# Editing a minibinder against a Brevibacillus SPOR domain-containing protein

The target is a SPOR domain-containing protein from Brevibacillus.

Target sequence: MWTKWVTIHESYGLPRAAHECRKYLEHQGIRVKLSGRARRSVFLYTLQVPQEQKERAISLLSRCKKQLRDG

Starting binder: SKFKRILIRVFKALGKKNPSVKKLVEEAEKTGSPEAFKKALEALIKANAGNTLKANALYILLSALESGYYDDEEAENLAKIILNAD

The two are predicted to dock like this:
């Protein structure tokens, strides 16, 4: 059985914030792939999770986004 | 693995340009250990903080190393960005 990776978040900015969110989700049992590509001299970052974990990951991500704004 | 080969290629190129991290890069190449690769990546990110594109690409490679989840094509593209940024 292959894993279908689906995107739950995209953002521009510093990868540190995306990296911390990846760690948070992993500690909650979510498998997370952090990807990036260059776009107009900035990076677009994406967080992907297995399709079967999408809903839980999105719910948990809202907590991580609050921490990213406060931090 | 292809991911480790990509990292070693980045390390060889950046070790020449970043003497302050040369020891860590050499230890990573010699041992092949995940911890040595992590230390080398962290040092390279610091040494290249002034080059946002390169530092950001290195961060994604560090994340991939820690998580174990990556796409070989994406890792290769990140390596190209790092090597072409300077």
């Amino acid at each position: 059985m292959w894993t279908k990776w689906v995107t739950i978040h995209e953002s521009y900015g510093l990868p540190r914030a995306a990296h911390e969110c990846r760690k948070y989700l992993e500690h909650q049992g979510i498998r997370v792939k952090l990807s990036g590509r260059a776009r107009r001299s900035v990076f677009l970052y994406t967080l992907q999770v297995p399709q079967e974990q999408k809903e839980r990951a999105i719910s948990l991500l809202s907590r991580c986004k609050k921490q990213l704004r406060d931090g | 693995s292809k991911f480790k080969r990509i990292l070693i290629r980045v390390f060889k190129a950046l070790g020449k340009k970043n003497p302050s991290v040369k020891k860590l890069v050499e230890e990573a190449e010699k041992t092949g250990s995940p911890e040595a690769f992590k230390k080398a990546l962290e040092a390279l990110i610091k040494a290249n903080a002034g080059n946002t594109l390169k530092a950001n690409a290195l961060y994604i490679l560090l994340s991939a190393l820690e998580s174990g989840y990556y796409d070989d094509e994406e890792a290769e593209n990140l390596a190209k960005i790092i090597l072409n940024a300077d």

All structures and binding outcomes here are predicted rather than measured.

## Trial 1: I60→M + E66→D + E74→D

With I60→M + E66→D + E74→D, predicted binding comes out about equal to that of the starting design, which remains the incumbent, or best so far. In binder helix 4, M60 trades the target's G36 and Y45 for P15, while the shorter D66 loses a salt bridge to target R22 and a hydrogen bond to H19. In helix 5, D74 keeps its hydrogen bond to target S35. Binder S63 gains a bond to target H19, so gains may offset losses.

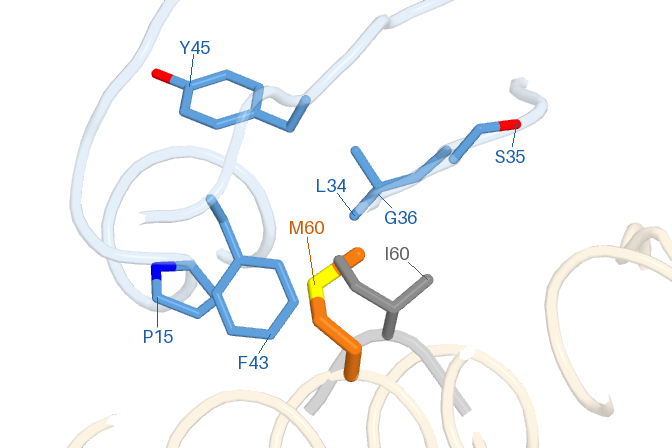
I60→M, with the old side chain gray, the new one orange, and target residues including P15, L34 and S35 blue. These views use one predicted model apiece and draw its polar contacts as dashes; some don't hold up in repeat predictions, and the text doesn't count them.

## Trial 2: L53→A + E66→D + I81→K

Calculations indicate that L53→A + E66→D + I81→K disfavors complex formation. No reliable bound arrangement emerges. In the incumbent, binder L53 and I81 both lie against target F43, so shrinking one and charging the other may spoil a hydrophobic patch, though D66 could also contribute.

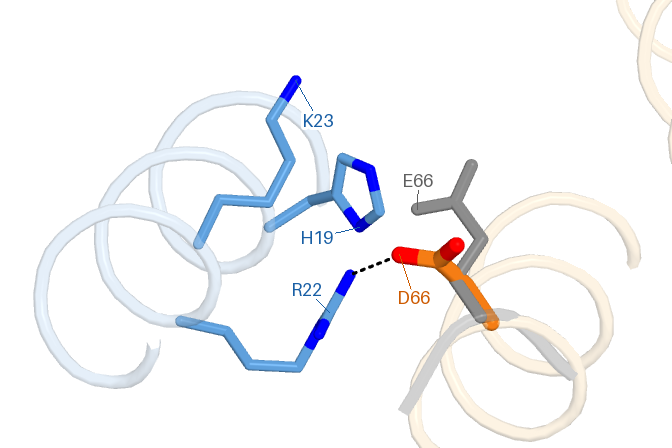
E66→D beside target H19, R22 and K23.

## Trial 3: N56→K + E66→S + E74→V

N56→K + E66→S + E74→V is predicted to render the binder far less potent, and its placement becomes uncertain. The three original side chains hydrogen-bond to target Y45, H19 and S35, respectively. Replacing these polar anchors together is a plausible cause, but their shares cannot be separated.

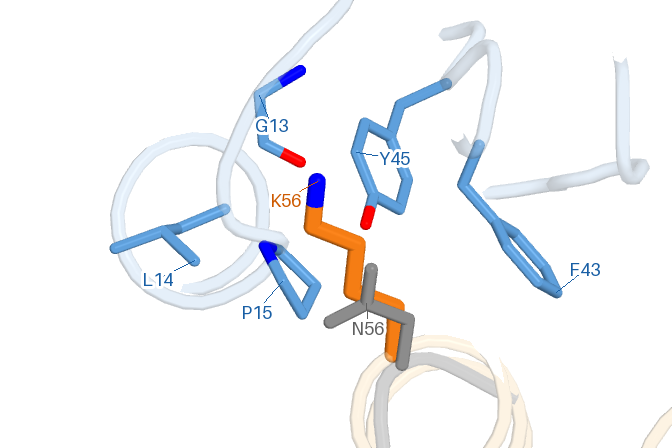
N56→K laid onto the incumbent's pose, near target P15, F43 and Y45.

## Trial 4: I60→V

For I60→V, the predicted call is enhanced binding. Isoleucine contacts target L34, S35, G36 and Y45, whereas valine rests against S35 and F43. Still hydrophobic and branched but one carbon smaller, valine may seat helix 4 more comfortably on the target's strands. This design becomes the incumbent.

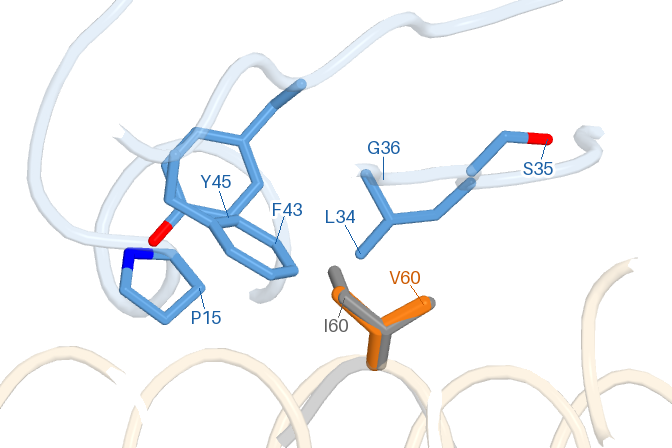
I60→V among target L34, S35, G36, F43 and Y45.

## Trial 5: A57→E + S63→D

With A57→E + S63→D, modelled binding comes out far weaker than the incumbent's. There is no dependable complex to inspect. Binder A57 sits at the edge of target F43, where a carboxylate may be unwelcome. Binder S63 hydrogen-bonds to target R22 but also touches the nonpolar L34, so a nearby positive charge need not make aspartate suitable.

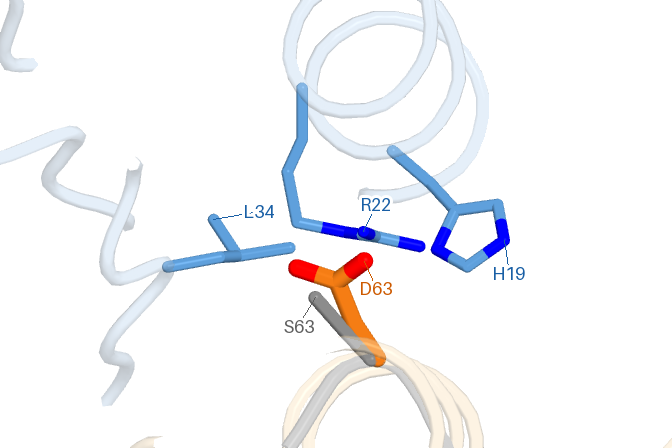
S63→D superimposed on the incumbent's pose, near target H19, R22 and L34.

## Trial 6: S63→Y + Y69→F

Calculations indicate that S63→Y + Y69→F disfavors binding. Binder Y63 reaches target P15 and H19 but gives up the hydrogen bond to R22. In the binder loop after helix 4, F69 loses tyrosine's hydrogen bond to target R31 and its contact with W5. Either set of losses could explain the decline.

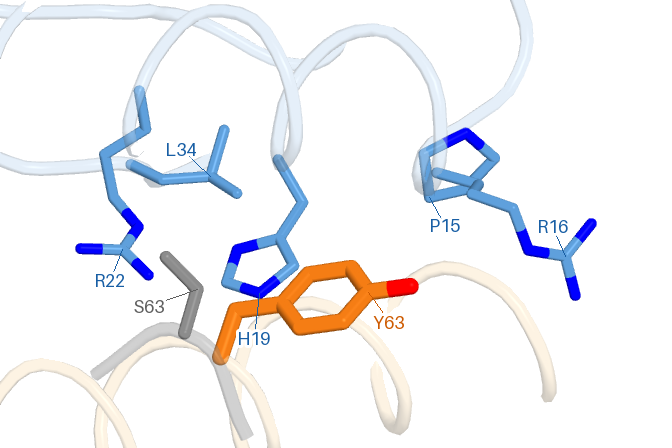
S63→Y with target P15, H19, R22 and L34.

## Trial 7: N56→S + L62→R + Y69→H

N56→S + L62→R + Y69→H is expected to render the binder less potent. Binder S56 exchanges contact with target P15 for a hydrogen bond to Y45, and H69 keeps target W5 and K33 but loses R31. At target H19, the binder's leucine packing dwindles to a glancing arginine contact, and binder E66 loses its hydrogen bond. This trial alone cannot assign the cost.

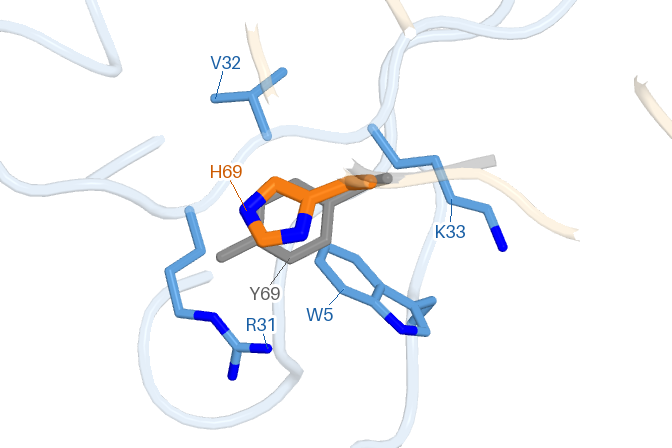
Y69→H beside target W5, R31 and K33.

## Trial 8: N56→V + L78→Y

For N56→V + L78→Y, the prediction is greatly reduced binding, without a trustworthy docking arrangement. Both binder positions border target F43, from helices 4 and 5. A side chain branching close to the backbone at 56, or a bulky ring at 78, may fit poorly there.

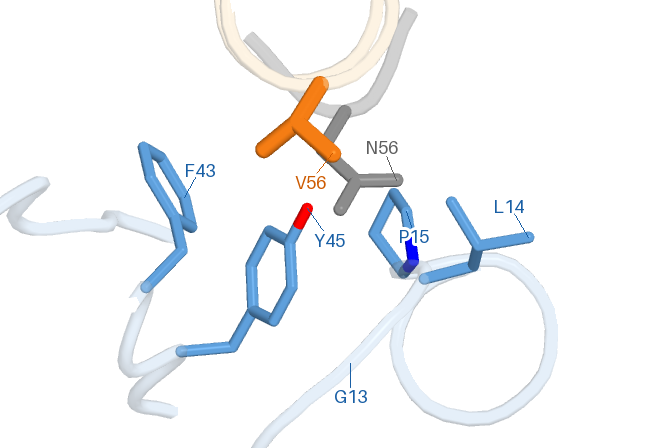
N56→V near target P15, F43 and Y45.

## Trial 9: L53→A

With L53→A alone, computed binding comes out weaker. Leucine reaches from helix 4 to target F43, while alanine makes no lasting target contact. Binder V60 picks up target G36, but this apparently cannot replace the hydrophobic cover lost from the ring.

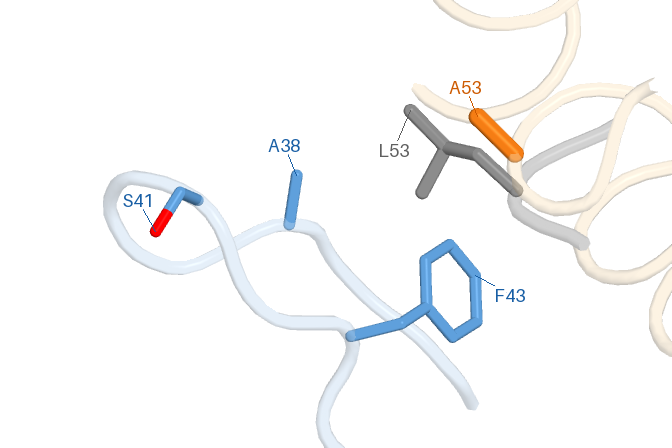
L53→A with target A38, S41 and F43.

## Trial 10: N56→S + Y69→H

Calculations indicate that N56→S + Y69→H strongly favors complex formation, and both edits join V60 in the incumbent. Binder S56 keeps target P15 and F43 and adds L14, while H69 holds target W5 and K33. Binder Y59 gains contact with target L14 and a hydrogen bond to R16. The smaller serine may let helix 4 settle against the target loop, although neither edit is tested alone.

Trial 7 differs only by L62→R, which is therefore costly in this background. Both variants lose the bond from binder E66 to target H19, so the loss of leucine packing is the likelier explanation.

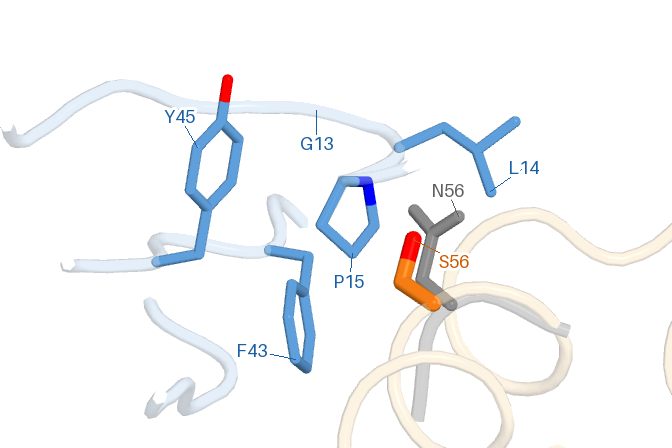
N56→S beside target L14, P15, F43 and Y45.

## Trial 11: S56→G + L78→F

S56→G + L78→F is predicted to leave the binder far less potent. Binder G56 loses target L14 and P15, and Y59 loses its links to target L14 and R16. Binder F78 keeps target F43 and adds G36. Glycine may loosen helix 4, or the larger ring may shift the binder.

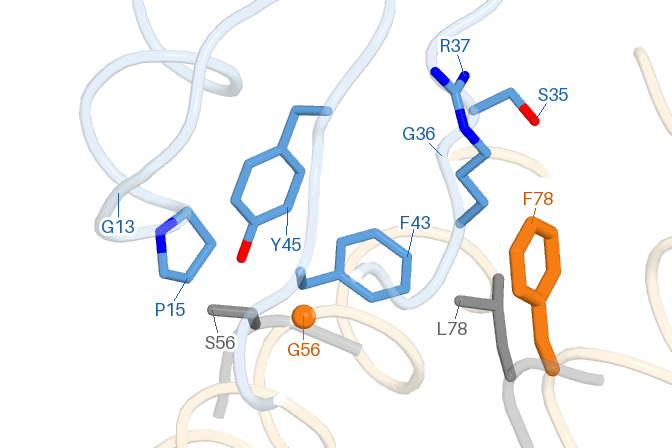
S56→G + L78→F with target P15, G36, F43 and Y45.

## Trial 12: E66→D

For E66→D alone, the predicted call is sharply reduced binding. Aspartate keeps the charge but lies against target H19 instead of forming the salt bridge to R22. Binder Y59 also loses its bond to target R16, and binder L62 its contact with H19. Glutamate's reach seems important here. The same edit is tolerated in trial 1, perhaps because the surrounding residues differ.

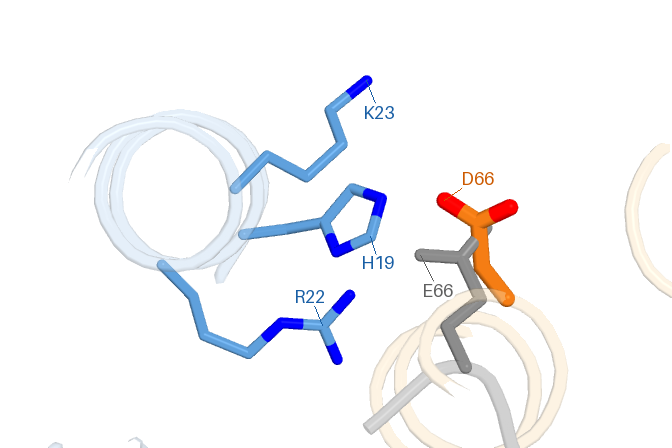
E66→D near target H19, R22 and K23.

## Trial 13: Y70→I + E74→T

With Y70→I + E74→T, predicted binding comes out far weaker, and the binder cannot be placed with confidence. Its loop residue Y70 only grazes target K33, whereas E74 hydrogen-bonds to target S35 and the G36 backbone. Threonine may be too short to keep those bonds, though an effect of I70 cannot be excluded.

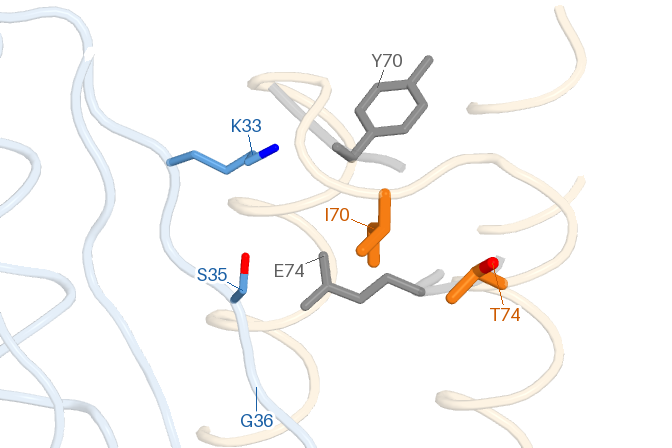
Y70→I + E74→T laid onto the incumbent's pose, beside target K33, S35 and G36.

## Trial 14: L53→K + Y70→A + E74→M

Calculations indicate that L53→K + Y70→A + E74→M strongly disfavors the complex. Binder K53 bonds to the backbone of target R40 but abandons S41, V42 and F43. Binder M74 touches target S35 without glutamate's hydrogen bonds, and A70 has no stable partner. Adding charge at a hydrophobic site and removing it at a polar one may both hurt.

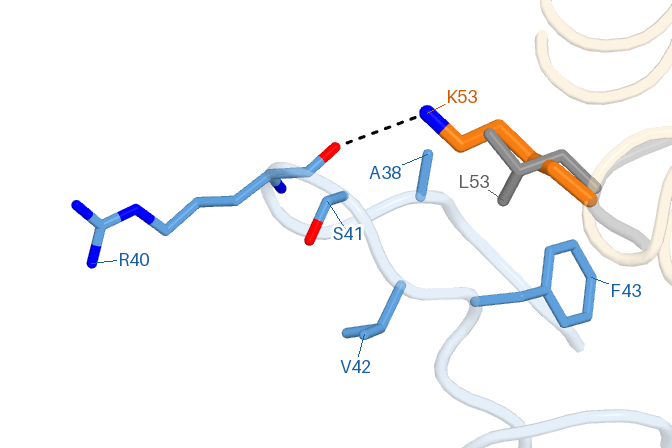
L53→K among target R40, S41, V42 and F43.

## Trial 15: A57→K + E74→D

A57→K + E74→D is expected to render the binder far less potent, with no well-defined complex. Aspartate may fall short of target G36, but D74 is tolerated in trial 1. Suspicion thus also falls on K57, which, like E57 earlier, puts a long charged side chain beside target F43.

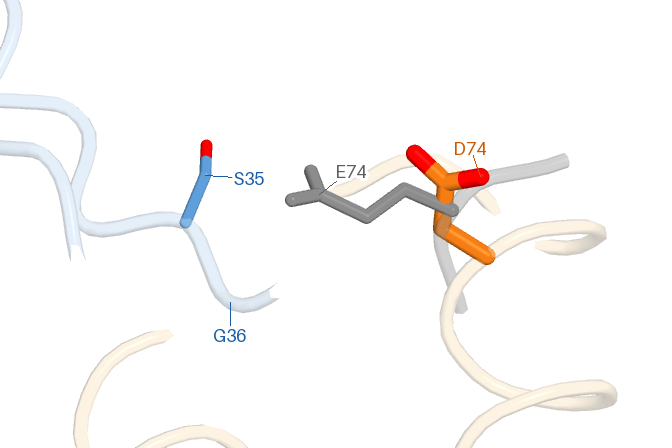
E74→D beside target S35 and G36.

## Trial 16: A64→S + A79→L + D86→H

For A64→S + A79→L + D86→H, the predicted call is enhanced binding, and all three edits are kept. Binder S64 in helix 4 just brushes target L34, while L79 in helix 5 and the terminal H86 make no persistent target contact. Binder I81 gains contact with target F43, which suggests an indirect effect, but the contacts do not clearly explain the gain.

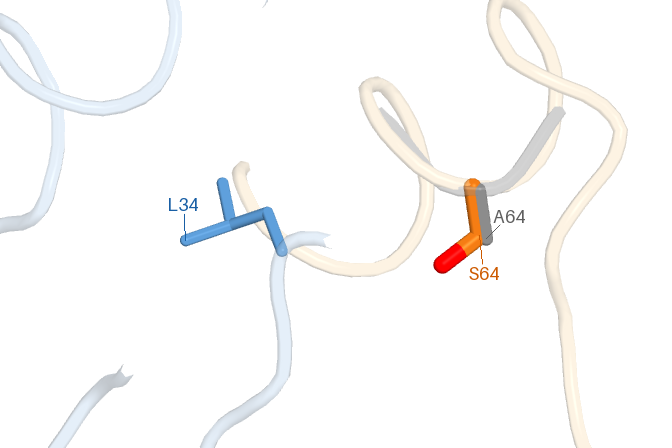
A64→S next to target L34.

## The resulting design

The best design carries N56→S + I60→V + A64→S + Y69→H + A79→L + D86→H. It is predicted to bind far better than the start, through a confidently modelled interface.

Final binder: SKFKRILIRVFKALGKKNPSVKKLVEEAEKTGSPEAFKKALEALIKANAGNTLKASALYVLLSSLESGHYDDEEAENLLKIILNAH

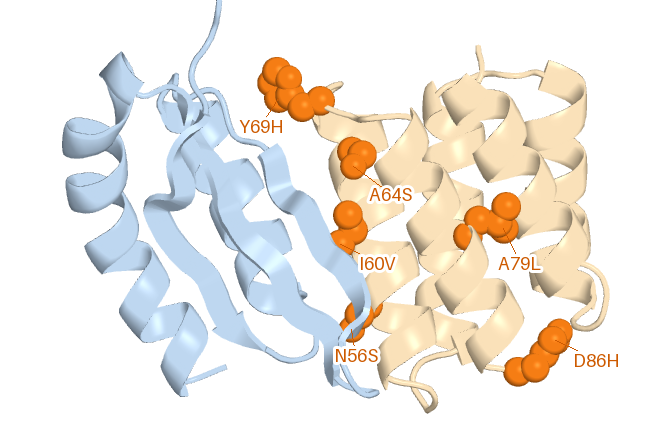
The whole final complex, with the target pale blue, the binder pale orange and side chains that differ from the start as orange spheres.

## What this target wants from a binder

The predictions favor hydrophobic cover around target F43, supplied by binder L53, V60, L78 and I81, with valine preferred to isoleucine at 60. They also favor a small serine at 56 together with histidine at 69, the latter against target W5 and K33. Binder Y59 spreads its aromatic side chain over target L14, P15, R16 and H19, and the nonpolar L62 also meets H19.

Polar anchors complete the favored interface. Binder S63 and the long, acidic E66 engage target R22, while binder E74 hydrogen-bonds to target S35 and the G36 backbone.

The clearest things to avoid are trimming L53 to alanine, putting arginine at 62, and shortening E66 once the other contacts are in place. Combined edits also argue, less directly, against charge at 53, 57 or 81, aromatic rings at 78, aspartate or tyrosine at 63, and removal of the carboxylate at 74.